The target is a MmcQ/YjbR family DNA-binding protein from Fructilactobacillus lindneri.

Target sequence: MITKKEVLDYVNDAYDTKPAYIFKKFPDYCVLKHTSNGKWYGIIMNVPEVKLGINGTAENYVIDLKVQKELVGLLQSKKGIFPAYHMNKEHWISVDLDIYENFKELKGLIDESYDLTS

Starting minibinder sequence: QDPVDENGLTLVERLRRRFRRIREALRAQGIRTASERATERGEDVSPPFRAALREEGIEMPPQ

Predicted complex (target, then binder):
Amino acid sequence: MITKKEVLDYVNDAYDTKPAYIFKKFPDYCVLKHTSNGKWYGIIMNVPEVKLGINGTAENYVIDLKVQKELVGLLQSKKGIFPAYHMNKEHWISVDLDIYENFKELKGLIDESYDLTS
Amino acid sequence: QDPVDENGLTLVERLRRRFRRIREALRAQGIRTASERATERGEDVSPPFRAALREEGIEMPPQ
């Protein structure tokens, strides 16, 4: 289990990112933006498990990240990685923070999204 | 759980590094990547979600 706080601490330390809470209907959704130009490199959402194709009644934190287009299918074969919720499924994935356990790999995916959107 | 190579890297890690090197080489030549072109065309947010954002008055990020 990876927490929203751990992700926010990482992006603050690595990129000086402050989460942007811009959604009136979804006050817990936050956008991770480049400080230089405001482009989005991540979005953290609490998502019902049914929207991810998981049996359950809980909401999980997910982070949507931009990835190399050619790797979308391979990444989705990993436990806890799903087709992107709300973002373009050709270039983005959803990582379920309650399921995905490898924080080192997640940092690598965050760094990749940051690079792809720079 | 994922198999690693002799350097401790998973397949995903190796491929990400390979694609990053390719992107860096293309950028050094001034060549726009498919990912950069998709962002420029406003394609990062899915059409249904873009419509929902518009209804809330949320402006899209700069292109």

All structures and binding effects here are predictions from computer-generated interfaces, not measurements.

## Step 1: F19N+P62S

Following F19N+P62S, predicted binding is sharply reduced. In the starting binder, F19 on helix 1 rests against the target's Q68, E70 and L71, while P62 in the tail only grazes its N37, G38 and K39. The variant cannot be placed reliably, so its contacts are unknown. Losing the aromatic ring is a plausible cause, though neither mutation is tested alone. We keep the starting design.

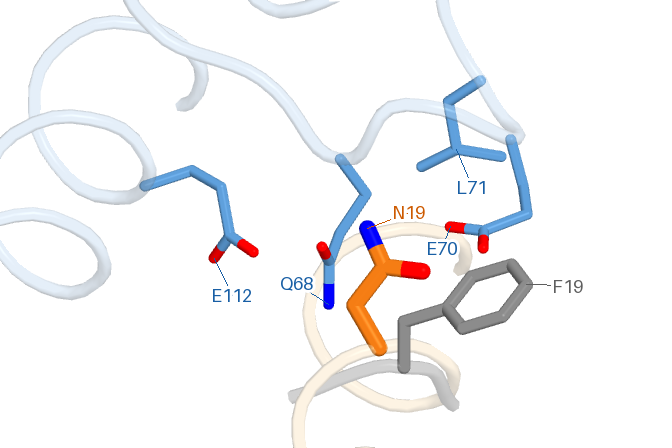
F19N beside target Q68, E70, L71 and E112, with the old side chain in gray, the new one in orange and target residues in blue. These views use one predicted model apiece and draw its polar contacts as dashes; some don't hold up in repeat predictions, and the text doesn't count them.

## Step 2: R16L

For the R16L variant, modelled binding improves greatly. The helix 1 arginine lies against target G108 and E112 and hydrogen-bonds to the G108 backbone. Leucine gives up that bond but keeps the packing and also reaches target L109, suggesting that this patch prefers a compact hydrophobic group. Nearby, binder E13 gains a salt bridge to target K104. R16L is carried forward.

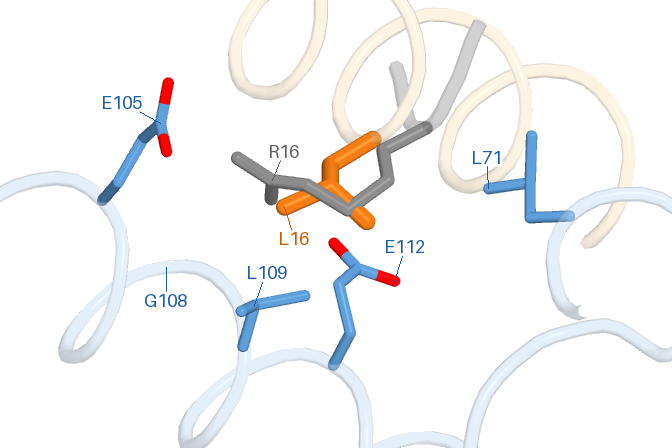
R16L with target L71, E105, G108, L109 and E112.

## Step 3: V45Y

If we introduce V45Y, we see looser predicted binding than in the best design so far. This loop valine touches target M87, and tyrosine extends the contact to W40. Binder P62 meanwhile loses touch with target K39, but the contacts don't clearly explain the decline. Valine stays.

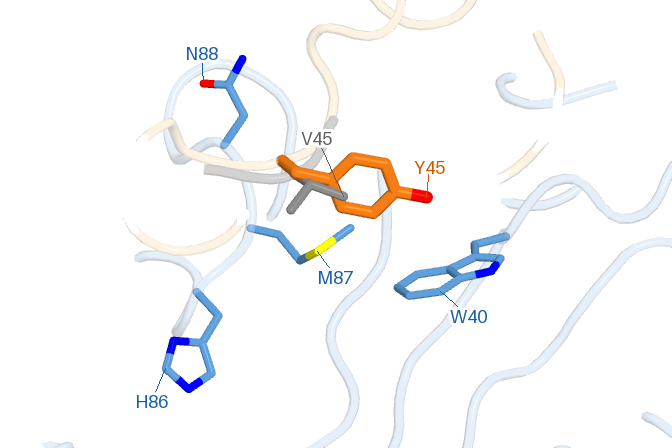
V45Y near target W40, H86, M87 and N88.

## Step 4: M60A

The expected effect of M60A is that binding gets neither stronger nor weaker. Neither methionine nor alanine makes lasting contact with the target from this spot in the binder's tail, which probably explains the indifference. The mutation is not kept.

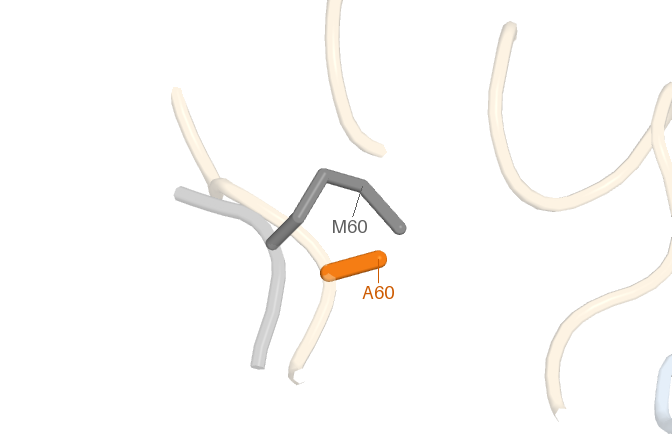
M60A, with no target residue close enough to draw.

## Step 5: E43D+F49Y

Following E43D+F49Y, computed binding is reduced. Binder loop position 43 hydrogen-bonds to target N88 through its backbone with either side chain. On helix 3, Y49 keeps phenylalanine's contacts with target F23 and H86 and adds M87. Burying a hydroxyl there may be costly, but its effect can't be separated from that of E43D. Both are dropped.

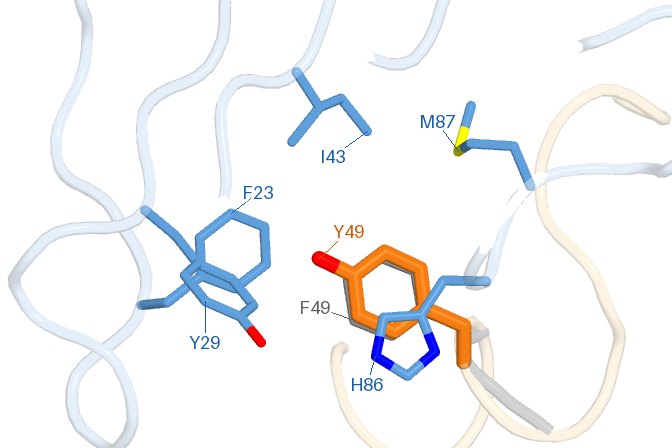
F49Y among target F23, Y29, I43, H86 and M87.

## Step 6: Q29L

For the Q29L variant, binding is predicted to persist unchanged. This helix 1 position has no stable contact with the target before or after, so the added hydrophobic surface apparently finds nothing to cover. We retain glutamine.

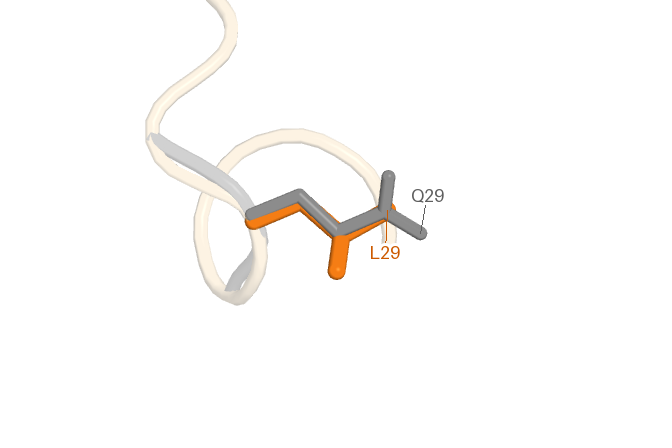
Q29L, with no target residue within drawing range.

## Step 7: R18L

If we introduce R18L, the modelled complex shows tighter binding. Neither residue engages the target from this helix 1 site. Elsewhere, binder R20 gains a hydrogen bond to the backbone of target D111, while binder L53 loses contact with target W40. The benefit seems indirect, perhaps a change in how the helix sits. R18L joins R16L in the best design so far.

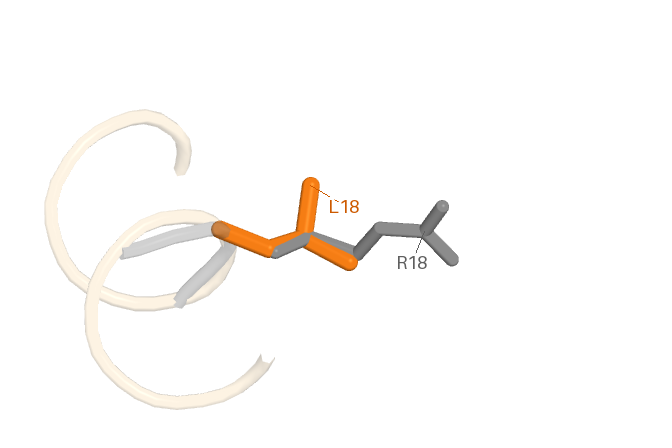
R18L, with no target residue near enough to show.

## Step 8: E13Y

The predicted effect of E13Y is that binding gets weaker. On helix 1, E13 lies against target K104 and E105 and forms a salt bridge with the lysine. Tyrosine only skims this surface, and the backbone hydrogen bond from binder G8 to K104 also disappears. A neutral ring seems a poor substitute for the charge pair, so E13 stays.

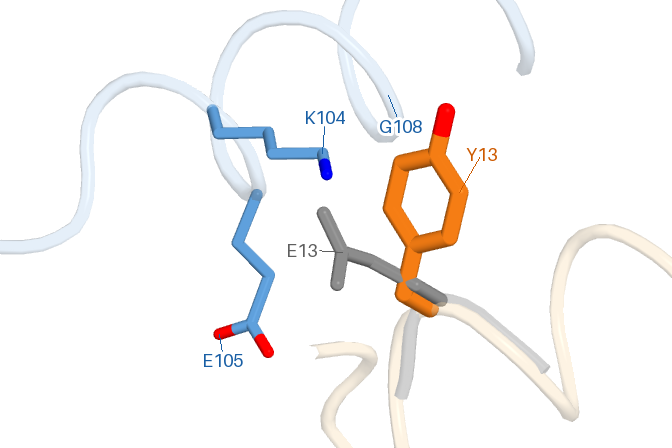
E13Y beside target K104, E105 and G108.

## Step 9: V12D

Following V12D, predicted binding falls steeply. The helix 1 valine nestles against target L75, K78 and E105. Aspartate makes a salt bridge with K78, but loses the L75 contact and puts negative charge beside E105. Binder L16 also slips off target G108. Repulsion and lost packing likely outweigh the new bridge, and we keep valine.

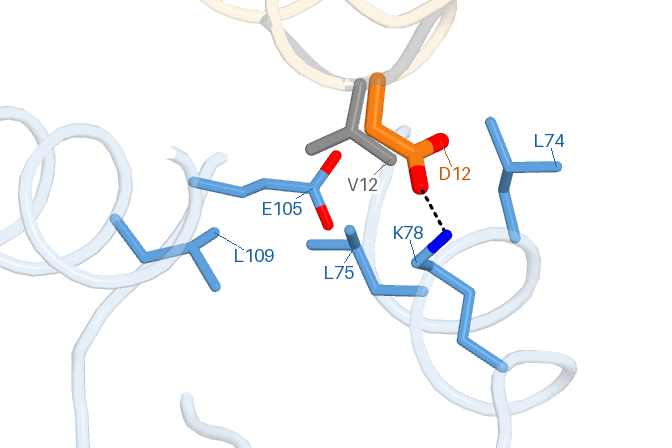
V12D with target L74, L75, K78, E105 and L109.

## Step 10: L16R+E56R

For the L16R+E56R variant, computed binding deteriorates badly. Arginine at binder position 16 recovers its hydrogen bond to target G108 but loses the L109 contact. On helix 3, E56 sits against target K25, which the like-charged R56 scarcely reaches. Step 2 suggests that undoing R16L accounts for much of the loss, leaving the share of E56R unknown. Neither is kept.

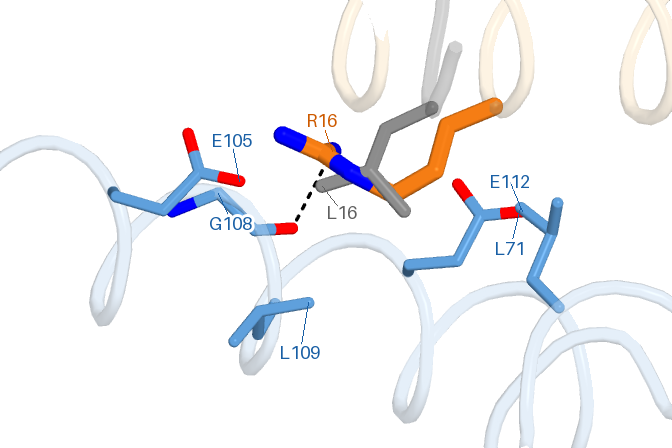
L16R with target L71, E105, G108, L109 and E112.

## Step 11: R14Q+A52L

If we introduce R14Q+A52L, we can expect tighter binding. Position 14 on helix 1 makes no sustained target contact in either form. Neither does A52 on helix 3, but leucine there reaches target F26, and binder F49, L53 and E56 gain contacts with target I43, W40 and F23, respectively. Fuller hydrophobic packing is an appealing explanation, although R14Q may contribute too. Both are carried forward.

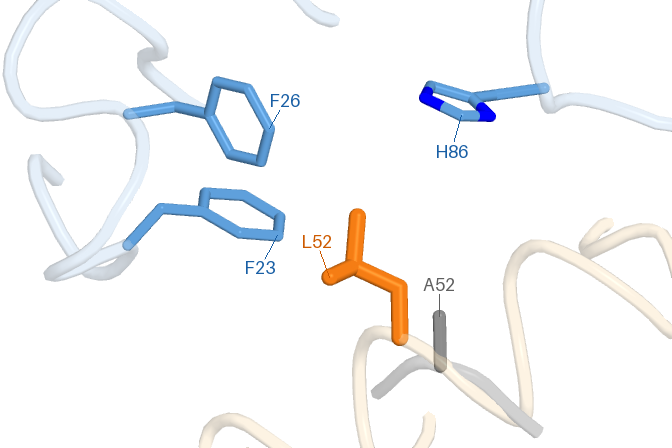
A52L near target F23, F26 and H86.

## Step 12: F19W+I58M

The computed effect of F19W+I58M is that binding gets weaker. Tryptophan meets the same target residues as phenylalanine, Q68, E70 and L71, so its bulk brings no new partner. In the binder's tail, I58 touches target I22 and F23, whereas methionine holds only F23. Either mutation could be responsible, and both are dropped despite a new salt bridge from binder E59 to target K33.

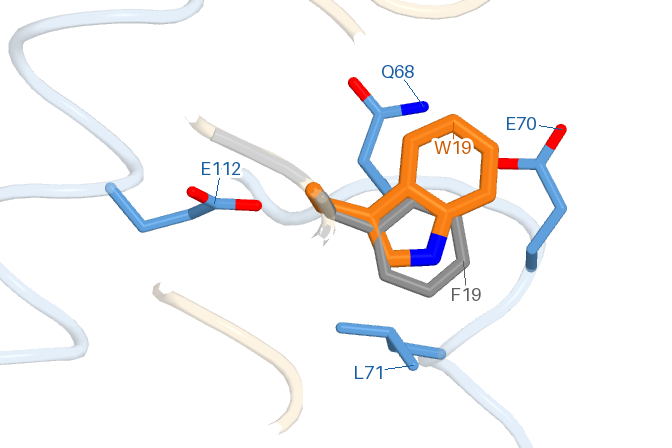
F19W beside target Q68, E70, L71 and E112.

## Step 13: Q63D

Following Q63D, modelled binding is reduced. The binder's last residue, Q63, hydrogen-bonds through its backbone to target K39. Aspartate could in principle pair with that lysine, yet hardly meets it, and binder P62 comes away from target G38 and K39. The end of the tail appears to lose its hold, so glutamine stays.

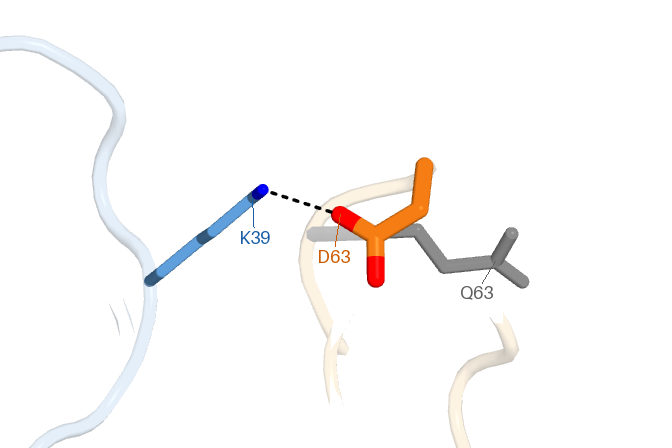
Q63D next to target K39.

## Step 14: F49S

For the F49S variant, predicted binding deteriorates severely. Binder F49 sits among target F23, I43, H86 and M87. Serine touches and hydrogen-bonds to H86 but leaves the others behind. A small polar group probably cannot make up for the ring in this largely hydrophobic pocket. We keep F49.

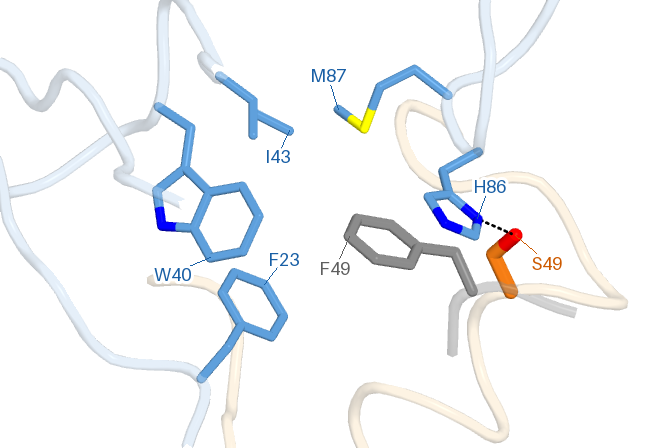
F49S among target F23, W40, I43, H86 and M87.

## Step 15: T10R+L15I

If we introduce T10R+L15I, the prediction is much looser binding. T10, in the loop before helix 1, rests on target E105 and hydrogen-bonds to it, while arginine merely brushes E105 and N102. Binder position 15 touches target L71 either way, though isoleucine branches closer to the backbone and suits helices less well. The lost bond and the altered shape could both matter. Neither mutation is kept.

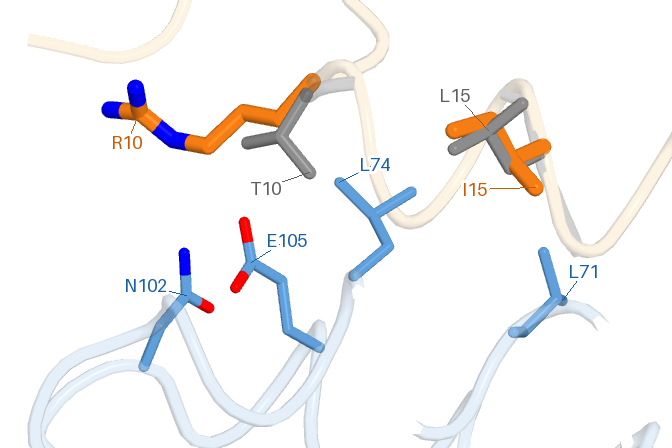
T10R+L15I with target L71, L74, N102 and E105.

## Step 16: T39S

The expected effect of T39S is that binding gets weaker. Both side chains hydrogen-bond from helix 2 to target K66. Farther off, binder R20 loses its salt bridge to target E112. Threonine's methyl group may help steady the local geometry, but the direct contacts don't explain the result. T39 stays.

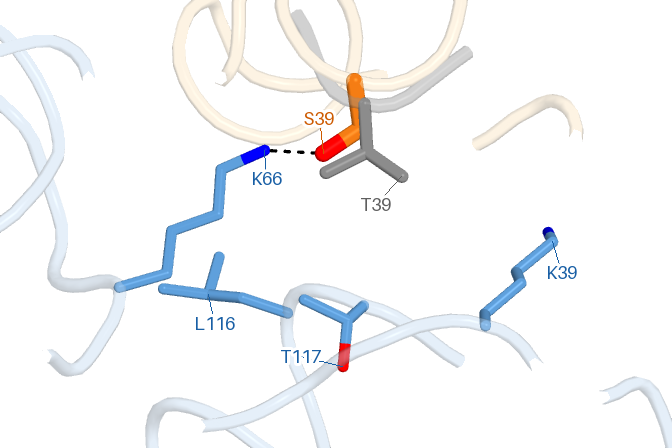
T39S near target K39, K66, L116 and T117.

## Step 17: L52D

Following L52D, predicted binding is greatly reduced. Binder L52 leans on target F26, whereas aspartate finds no lasting partner, and binder E56 loses its packing against target K24. This supports a hydrophobic residue at position 52, although the cost of adding a charge means it doesn't measure what A52L contributed in step 11. Leucine stays.

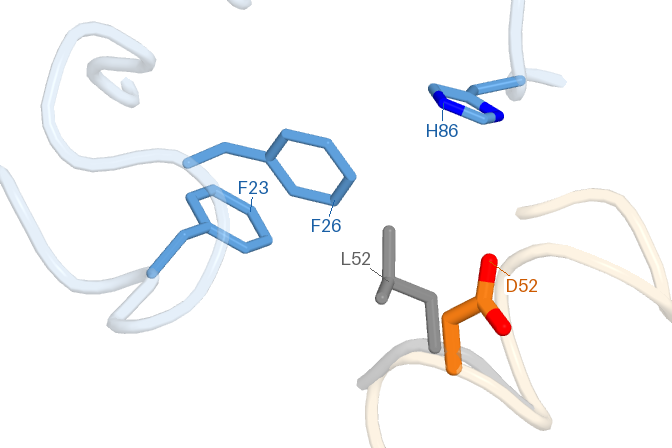
L52D near target F23, F26 and H86.

## What this target wants from a binder

The best design overall carries R14Q+R16L+R18L+A52L. It is predicted to bind far better than the starting design, with a confidently modelled interface.

Final sequence: QDPVDENGLTLVEQLLRLFRRIREALRAQGIRTASERATERGEDVSPPFRALLREEGIEMPPQ

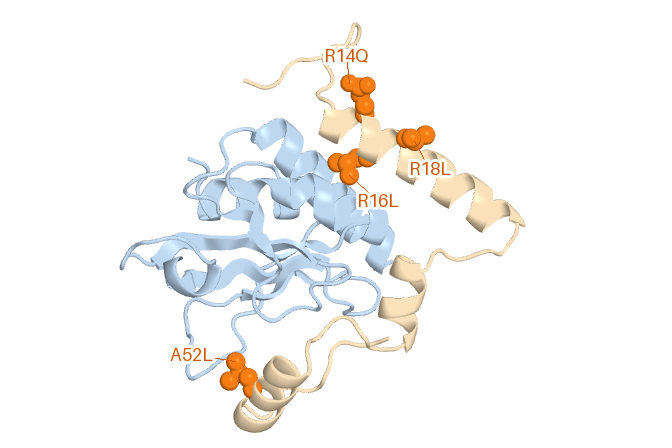
The final complex, with the target in pale blue, the binder in pale orange and side chains that differ from the start as orange spheres.

Along binder helix 1, the predictions favor a hydrophobic face: V12, L15, L16 and F19 cover the target surface around L71, L75 and L109, with leucine at 16 giving the clearest gain. Polar partners border this face. Binder T10 and E13 meet target E105 and K104, and binder R20, R23 and R27, never mutated here, pair with the target's acidic E112 and D115 patch. Leucine is also favored at 18, outside the interface.

On helix 3 and just beyond, the predictions favor phenylalanine at 49 and leucine at 52, which join L53 and I58 in covering the target's aromatic patch around F23, F26, W40 and H86. Between these regions, binder T39 and D44 hold target K66, while the binder's loop backbone hydrogen-bonds to target H86 and N88. Threonine is preferred over serine at 39, valine over tyrosine at 45, and glutamine over aspartate at 63.

The predictions argue against aspartate at binder positions 12 or 52, arginine at 16, tyrosine at 13 and serine at 49. A new hydrogen bond or salt bridge tends to be a poor trade here when it costs hydrophobic packing.